Our target is a helix-turn-helix domain-containing protein from Hyphomicrobiales, possibly just one domain of the full protein. The site is a broad one, running from a helical region near the start of the chain, across a stretch bearing aromatic side chains, to a set of strands and the tail. Against it we have a helical minibinder of 93 residues.

Here is the target: MLRGISKHQSYDIAETARILRVARGTVARWLKGGLPAIRDRKPYLIQGADLIAFHSERKAPAQKCRLAQCYCFRCHVPRSPALGMADLVIAGGPTGNLQALCEVCTTPMHKRVSLKHLDALRADLDVTIKQAPARITE

And here is the starting binder: DEILEVIDEIIDFIKENNLADEEMIEMFEEFRDMYRENGGDEDAISEDMIEAFFDSALVAIYKKLPEDEQSEWYRAISPKDQVEFFREVLEAQ

This is the structural model for those sequences.
Amino acid sequence: MLRGISKHQSYDIAETARILRVARGTVARWLKGGLPAIRDRKPYLIQGADLIAFHSERKAPAQKCRLAQCYCFRCHVPRSPALGMADLVIAGGPTGNLQALCEVCTTPMHKRVSLKHLDALRADLDVTIKQAPARITE
Amino acid sequence: DEILEVIDEIIDFIKENNLADEEMIEMFEEFRDMYRENGGDEDAISEDMIEAFFDSALVAIYKKLPEDEQSEWYRAISPKDQVEFFREVLEAQ
């Protein structure tokens, strides 16, 4: 629901973010995702009718992470670790924290994985095992 | 929506306590916005995406937690477990 948006008005990015109570980066994502804008001068203007139409579209299904992928918050899709390298932090329980950098934007990515899948992870990735800080219990 | 509430609260906690830089905070807020846009639709927001948010948010606060809470995180298996974990952490602060 687009409260505060009139189909007969135009808004810049800051106004759009403020009225809809979203981050400016969210509006930028919408523009990259096909939200039309008037861009022949600054500030860029987004028509309210286009905001309403954009938000009534059916959303694309989310892509699933494969075992050796993590969701990247910057890219908003599953990504593989940069250089095929990841750390796996363990602490004696059934899971560990797979830590990697996004192969596209180098944003840190994290994914809890079951340790029974370690061999499968190592088929695709160079995994370094690290102990969580269990030294207090030593 | 309980998940959205916790997402909002943990982002606010991170911002109020300066536990992440502006770029990281913006990324968390973009995820919250995406979750709100599509909340409840499993085709649009997968469990993998929700877990990734909580795993990344935990890393933002991880080194400030007592080591027993650090260890407890590794026992959280589902988003429900992660929500419960974060509610306890937030109440302790």

The structures and the changes in binding are all predictions, and none has been measured. Each trial adds mutations to the best design so far, which we call the template, and is compared with it.

We begin with E26A/M27L/E51N, which brings a large gain in predicted affinity. Binder E26 gives up a hydrogen bond to the backbone of target G25, and position 51 has no steady contact before or after. In helix 2, leucine 27 keeps methionine's packing against target F73 and R74, though not T107. Meanwhile binder D55 settles against target K111 and R112, and binder S56 against target H110. A less flexible leucine and a helix-friendly alanine may help seat the binder, but we cannot divide the credit. All three mutations enter the template.

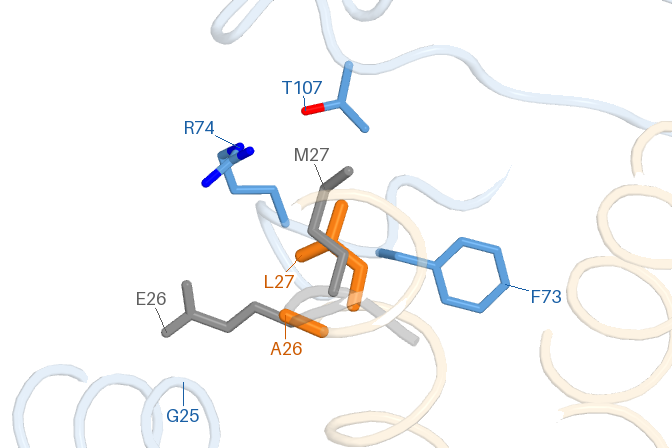
M27L and E26A near target G25, F73, R74 and T107, with old side chains in gray, new ones in orange and target residues in blue. These views use one predicted model apiece and draw its polar contacts as dashes; the discussion ignores those that don't recur across predictions.

After N38K/D48A/K63Y, the binder is predicted to hold on far more loosely than the template does. Binder D48, in helix 3, packs against target C65 and hydrogen-bonds to its backbone, and alanine does neither. Tyrosine 63 still touches target I136 but loses the backbone hydrogen bond there and the contact with P133. Position 38 had only grazed the target. The binder also shifts, and its D33 lets go of target V22 and A23, so the damage may be spread widely.

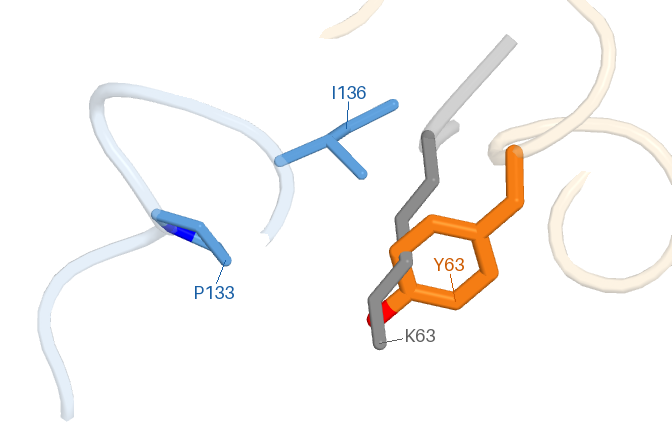
K63Y beside target P133 and I136.

Carrying D55M/W73F, the binder is expected to attach much less firmly. Binder D55 lies against target H110, K111 and R112, forming a salt bridge with the arginine and a hydrogen bond to its backbone. Methionine can supply neither, and packs against target N97 and H110 instead. In helix 4, the smaller phenylalanine keeps a backbone hydrogen bond to target R112 but loses tryptophan's packing on A91, G96, N97 and R112. Either change could be costly.

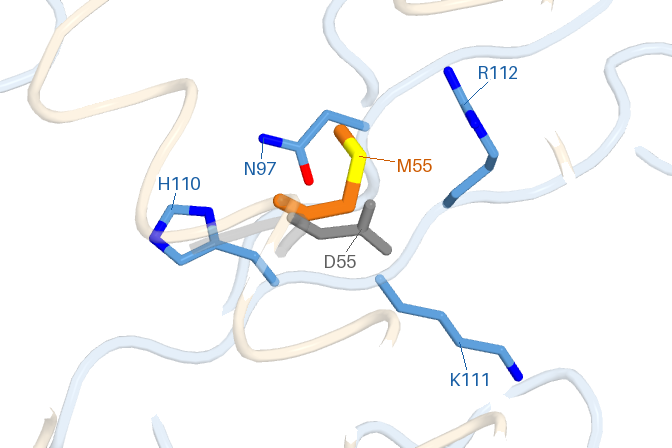
D55M among target N97, H110, K111 and R112.

With E30I/D48A/D55S, computed affinity falls sharply. The model cannot place this variant with confidence, so we have no new contacts to read. In the template, binder E30 rests on target G25, while D48 and D55 hydrogen-bond to the target backbone. Removing three acidic side chains at once is plausibly a poor match for a site with so many basic residues.

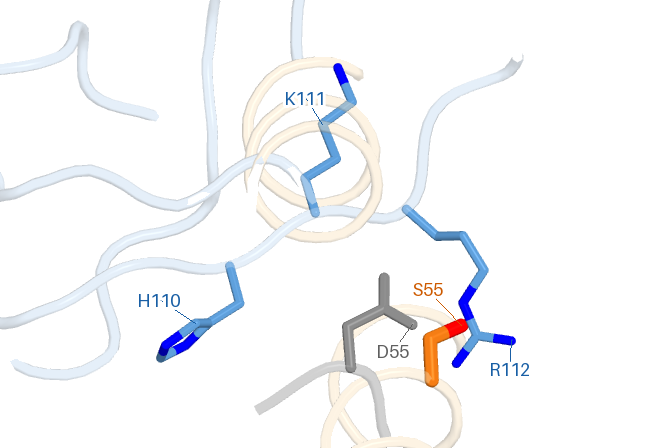
D55S near target H110, K111 and R112, with the variant laid onto the earlier design's pose.

Next to the template, the E30Q/A52I/V59T variant is predicted to bind far worse. Again there is no reliable placement. Binder A52 normally sits against target Y71 and F73, where a branched isoleucine may not fit. Threonine adds a hydroxyl where binder V59 meets target H110, and glutamine removes the charge at binder position 30. These are suspects only.

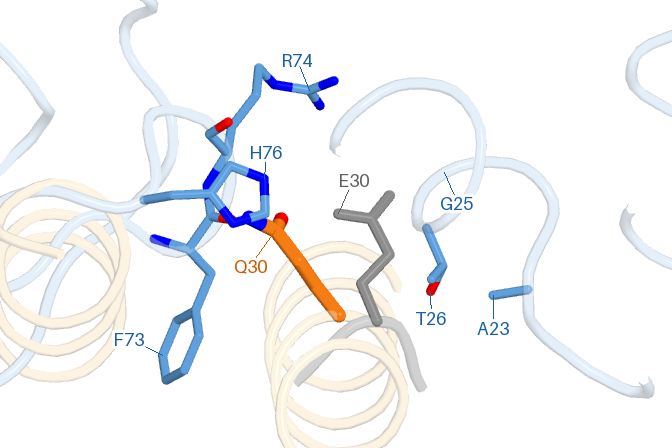
E30Q near target A23, G25, T26, F73, R74 and H76, with the variant laid onto the earlier design's pose.

With L58F/R75E, modelled engagement with the target intensifies. The direct contacts say little about why: phenylalanine 58 has no steady target partner, and glutamate 75, in a binder loop, only brushes target G93, P94 and T95. Next door, however, binder Y74 gains packing against target V89, A91 and G96, so the pair may help position that ring. Notice that the salt bridge from binder D55 to target R112 disappears despite the gain. Both mutations are carried forward, and the template now holds E26A/M27L/E51N/L58F/R75E.

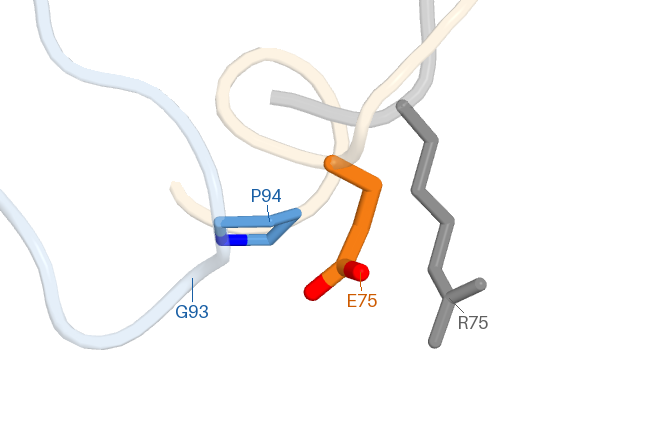
R75E beside target G93 and P94.

For F53H/E67Q, the prediction is a large loss of affinity. Histidine 53 still packs against target F73, and binder position 67 still only skims the target's tail around A134 and R135. The contacts do not explain the result. Perhaps a smaller, more polar ring is a poorer partner for target F73, or the glutamate's charge was useful near R135.

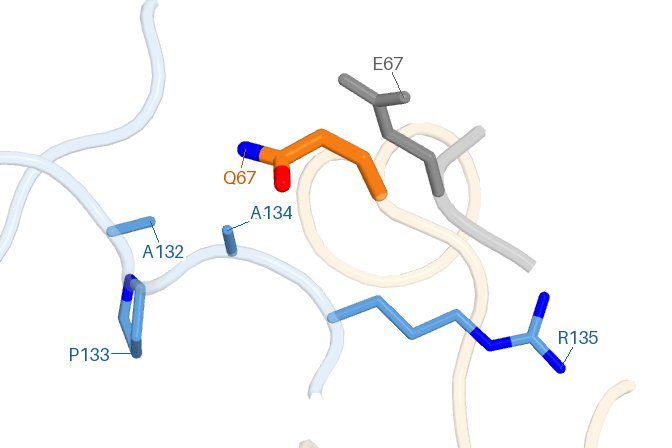
E67Q near target A132, P133, A134 and R135.

After S56T/V59T/Q82K, the predicted grip is much looser than the template's. Binder S56 packs against target H110 and hydrogen-bonds to it, whereas threonine hardly reaches it. Threonine 59 keeps its contact with that histidine. In helix 5, lysine 82 puts a positive charge close to target R112, where we would expect repulsion. The binder shifts, and its D55 loses target K111 and the hydrogen bond to the R112 backbone.

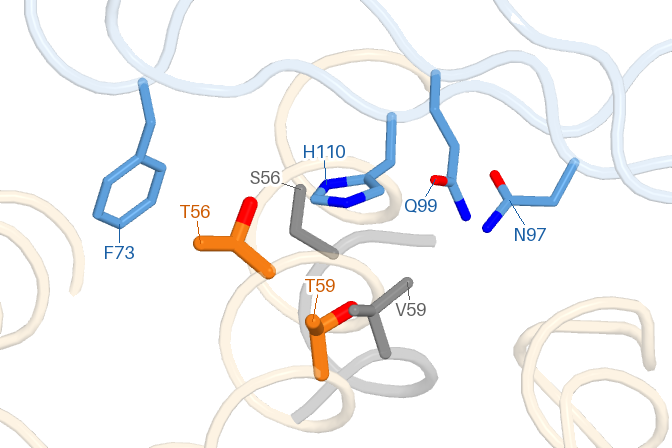
V59T and S56T near target F73, N97, Q99 and H110.

Carrying K63E/S71A/P79D, the binder should attach less firmly, according to the model. None of these positions has a steady target contact in the template, and afterward alanine 71 merely grazes target P133. The losses come elsewhere: binder Y62 leaves target P133, and binder W73 loses its packing and backbone hydrogen bond with target R112. The effect looks indirect, perhaps because replacing the rigid proline at the start of helix 5 disturbs the preceding segment.

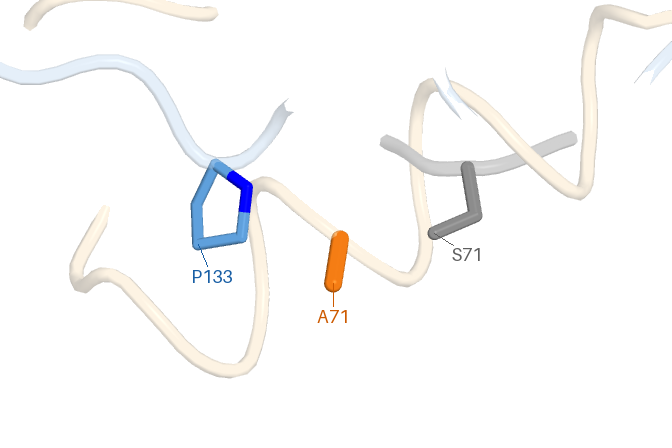
S71A beside target P133, with the old binder laid onto the new pose.

The E30W/W73M/Y74M variant's predicted affinity decreases steeply. Tryptophan 30 packs on target H76, as the template's glutamate does. The methionines keep backbone hydrogen bonds to target R112 and T95, but much of the packing goes: position 73 loses target N97 and R112, and position 74 loses V89, A91 and A132. Flexible chains seem to be poor substitutes for these broad rings. Binder D55 regains its salt bridge to target R112, which does not rescue the design.

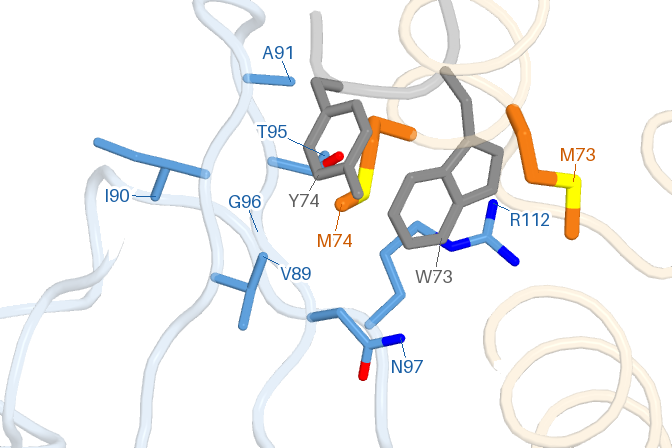
Y74M and W73M among target V89, I90, A91, T95, G96, N97 and R112.

Compared with the template, D43Q/S46G/D55W is computed to bind far worse. Binder position 43, in a loop, loses its backbone hydrogen bond with target A62, and glycine 46 may make that loop floppier. Tryptophan 55, like methionine earlier, packs on target N97 and H110 while abandoning K111 and R112. Binder S56 also loses its hydrogen bond to target H110, and binder V59 its packing there, suggesting that the large ring disrupts its neighbors.

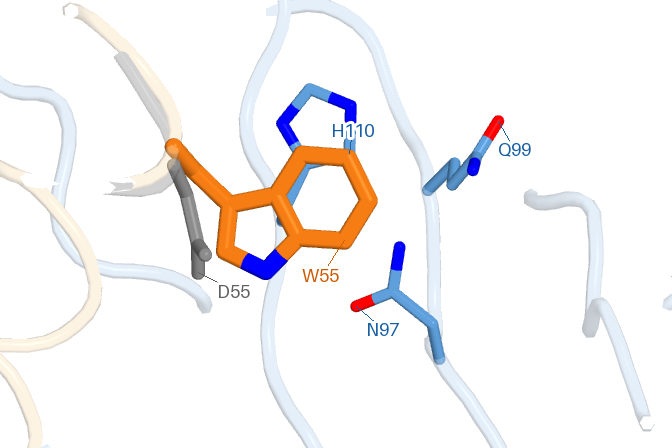
D55W near target N97, Q99 and H110, with the old binder laid onto the new pose.

With M24Q/L27I/D33E, predicted engagement fades substantially. Glutamine 24 loses a faint contact with target F73, and isoleucine 27 keeps F73 but no longer packs on target R74. Binder D33 rests on target V22 and hydrogen-bonds to T26 and the A23 backbone, and glutamate keeps none of this. The charge is the same, so the contacts at position 33 appear to depend on side-chain length.

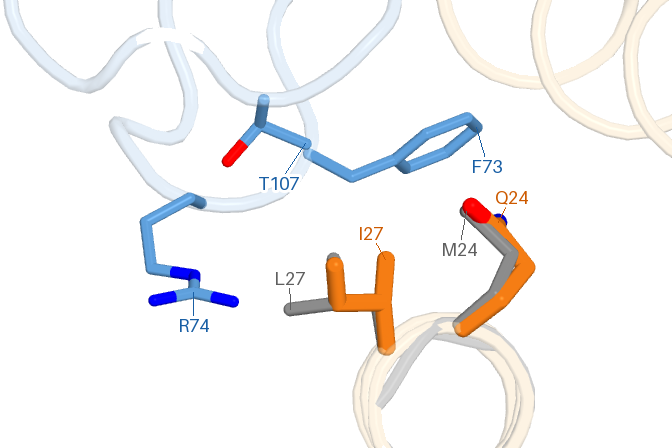
L27I and M24Q near target F73, R74 and T107, with the old binder laid onto the new pose.

S56T/P79D gives a large loss in modelled affinity. This time threonine 56 keeps the hydrogen bond to target H110, but packs against target F73 instead of the histidine. Position 79 still has no steady contact, yet binder W73 again comes away from target R112, as it did in the earlier trial containing P79D. Both mutations have now appeared in two losing combinations, though neither has been tried alone.

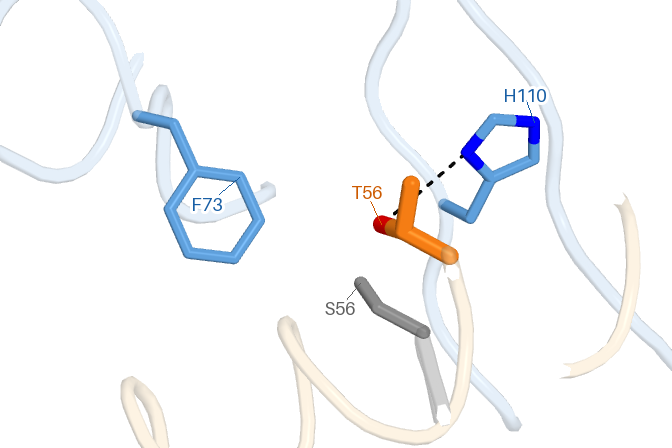
S56T with target F73 and H110.

After E30S/Y74F/A76V, the binder is expected to hold on more loosely than the template. Phenylalanine 74 preserves tyrosine's packing and backbone hydrogen bonds, so those contacts do not seem to need the hydroxyl. Valine 76 even adds packing and a backbone hydrogen bond with target R112. But serine 30 is left only brushing target H76, and binder S56 loses its hydrogen bond to target H110. Those losses may outweigh the additions.

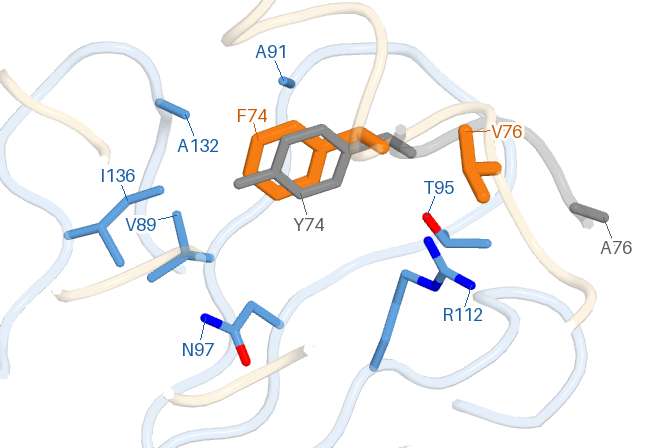
Y74F and A76V among target V89, A91, T95, N97, R112, A132 and I136.

Carrying R32D/M49I/Y74M, the binder is predicted to attach far less firmly. Binder position 32 has no steady contact either way, and isoleucine 49 still packs on target Y71. Methionine 74 retains target A91 and a backbone hydrogen bond to T95, but loses V89, G96 and A132. The binder moves, with its D33 leaving target V22 and A23, and its D43 leaving target A62. This again fits a need for a ring at position 74, without proving it.

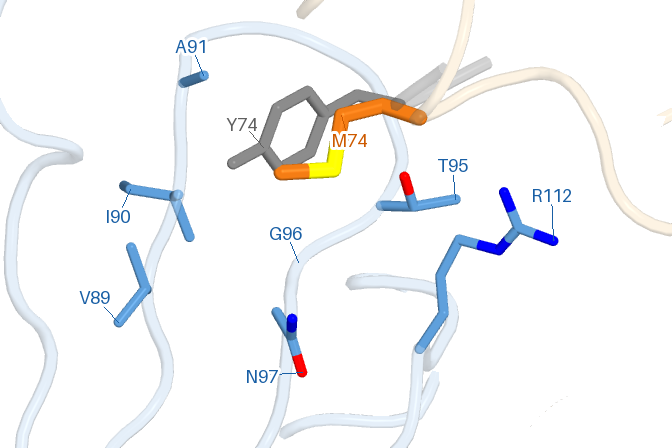
Y74M among target V89, I90, A91, T95, G96, N97 and R112.

The D48E/V59F variant's computed affinity decreases greatly. Glutamate 48 still packs against target C65 but loses the hydrogen bond to its backbone, another case where the longer acid does not stand in for aspartate. Phenylalanine 59 reaches target N97 as well as H110, and binder D55 and Q82 gain polar contacts with target R112. So added contacts need not improve the prediction. The lost hydrogen bond or crowding by the new ring may matter more.

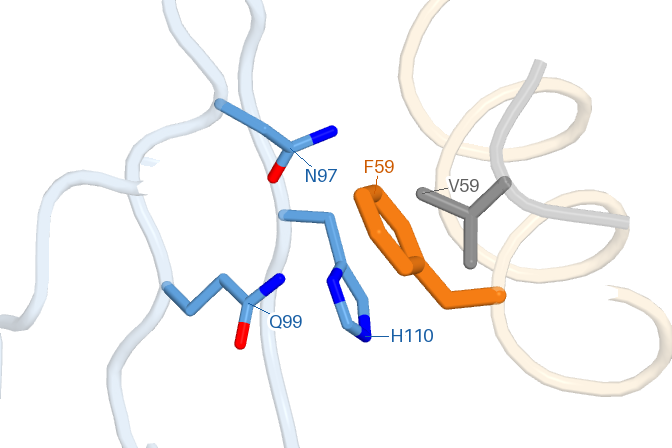
V59F near target N97, Q99 and H110.

The best design overall is therefore the template carrying E26A/M27L/E51N/L58F/R75E. It is predicted to bind far better than the starting design, and its interface is modelled with confidence.

Here is its sequence: DEILEVIDEIIDFIKENNLADEEMIALFEEFRDMYRENGGDEDAISEDMINAFFDSAFVAIYKKLPEDEQSEWYEAISPKDQVEFFREVLEAQ

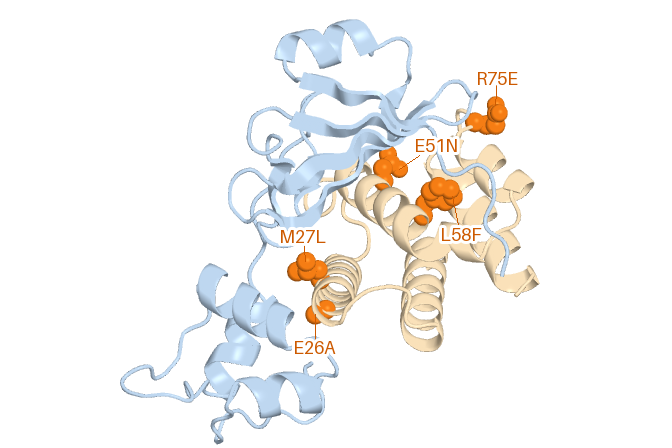
The whole final complex, with the target in pale blue, the binder in pale orange and side chains that differ from the start as orange spheres.

So what does this target want? Every trial changes several residues, so we are reading patterns. The predictions favor a nonpolar face around target Y71 and F73, built from binder L27, F31, M49, A52 and F53. They favor acids at binder positions 23 and 30, against target R74 and H76, and specifically short aspartates at 33, 48 and 55, which hydrogen-bond to the target backbone at A23, C65 and R112. At position 55, that bond appears to matter more than the salt bridge.

Against target H110, the predictions favor small side chains, serine at binder position 56 and valine at 59. Beyond these they favor large aromatics: binder W73 against target N97 and R112, and binder Y74 across target V89, A91, G96 and A132. Backbone hydrogen bonds from binder positions 43, 74 and 77, to target A62, T95 and R112 respectively, round out the interface.

What they disfavor is lengthening or removing those aspartates, shrinking the aromatics or trading them for methionine, adding bulk or polarity around binder positions 52 to 59 where they face the target, and placing positive charge near target R112. They also suggest keeping binder P79, even though it makes no steady contact with the target.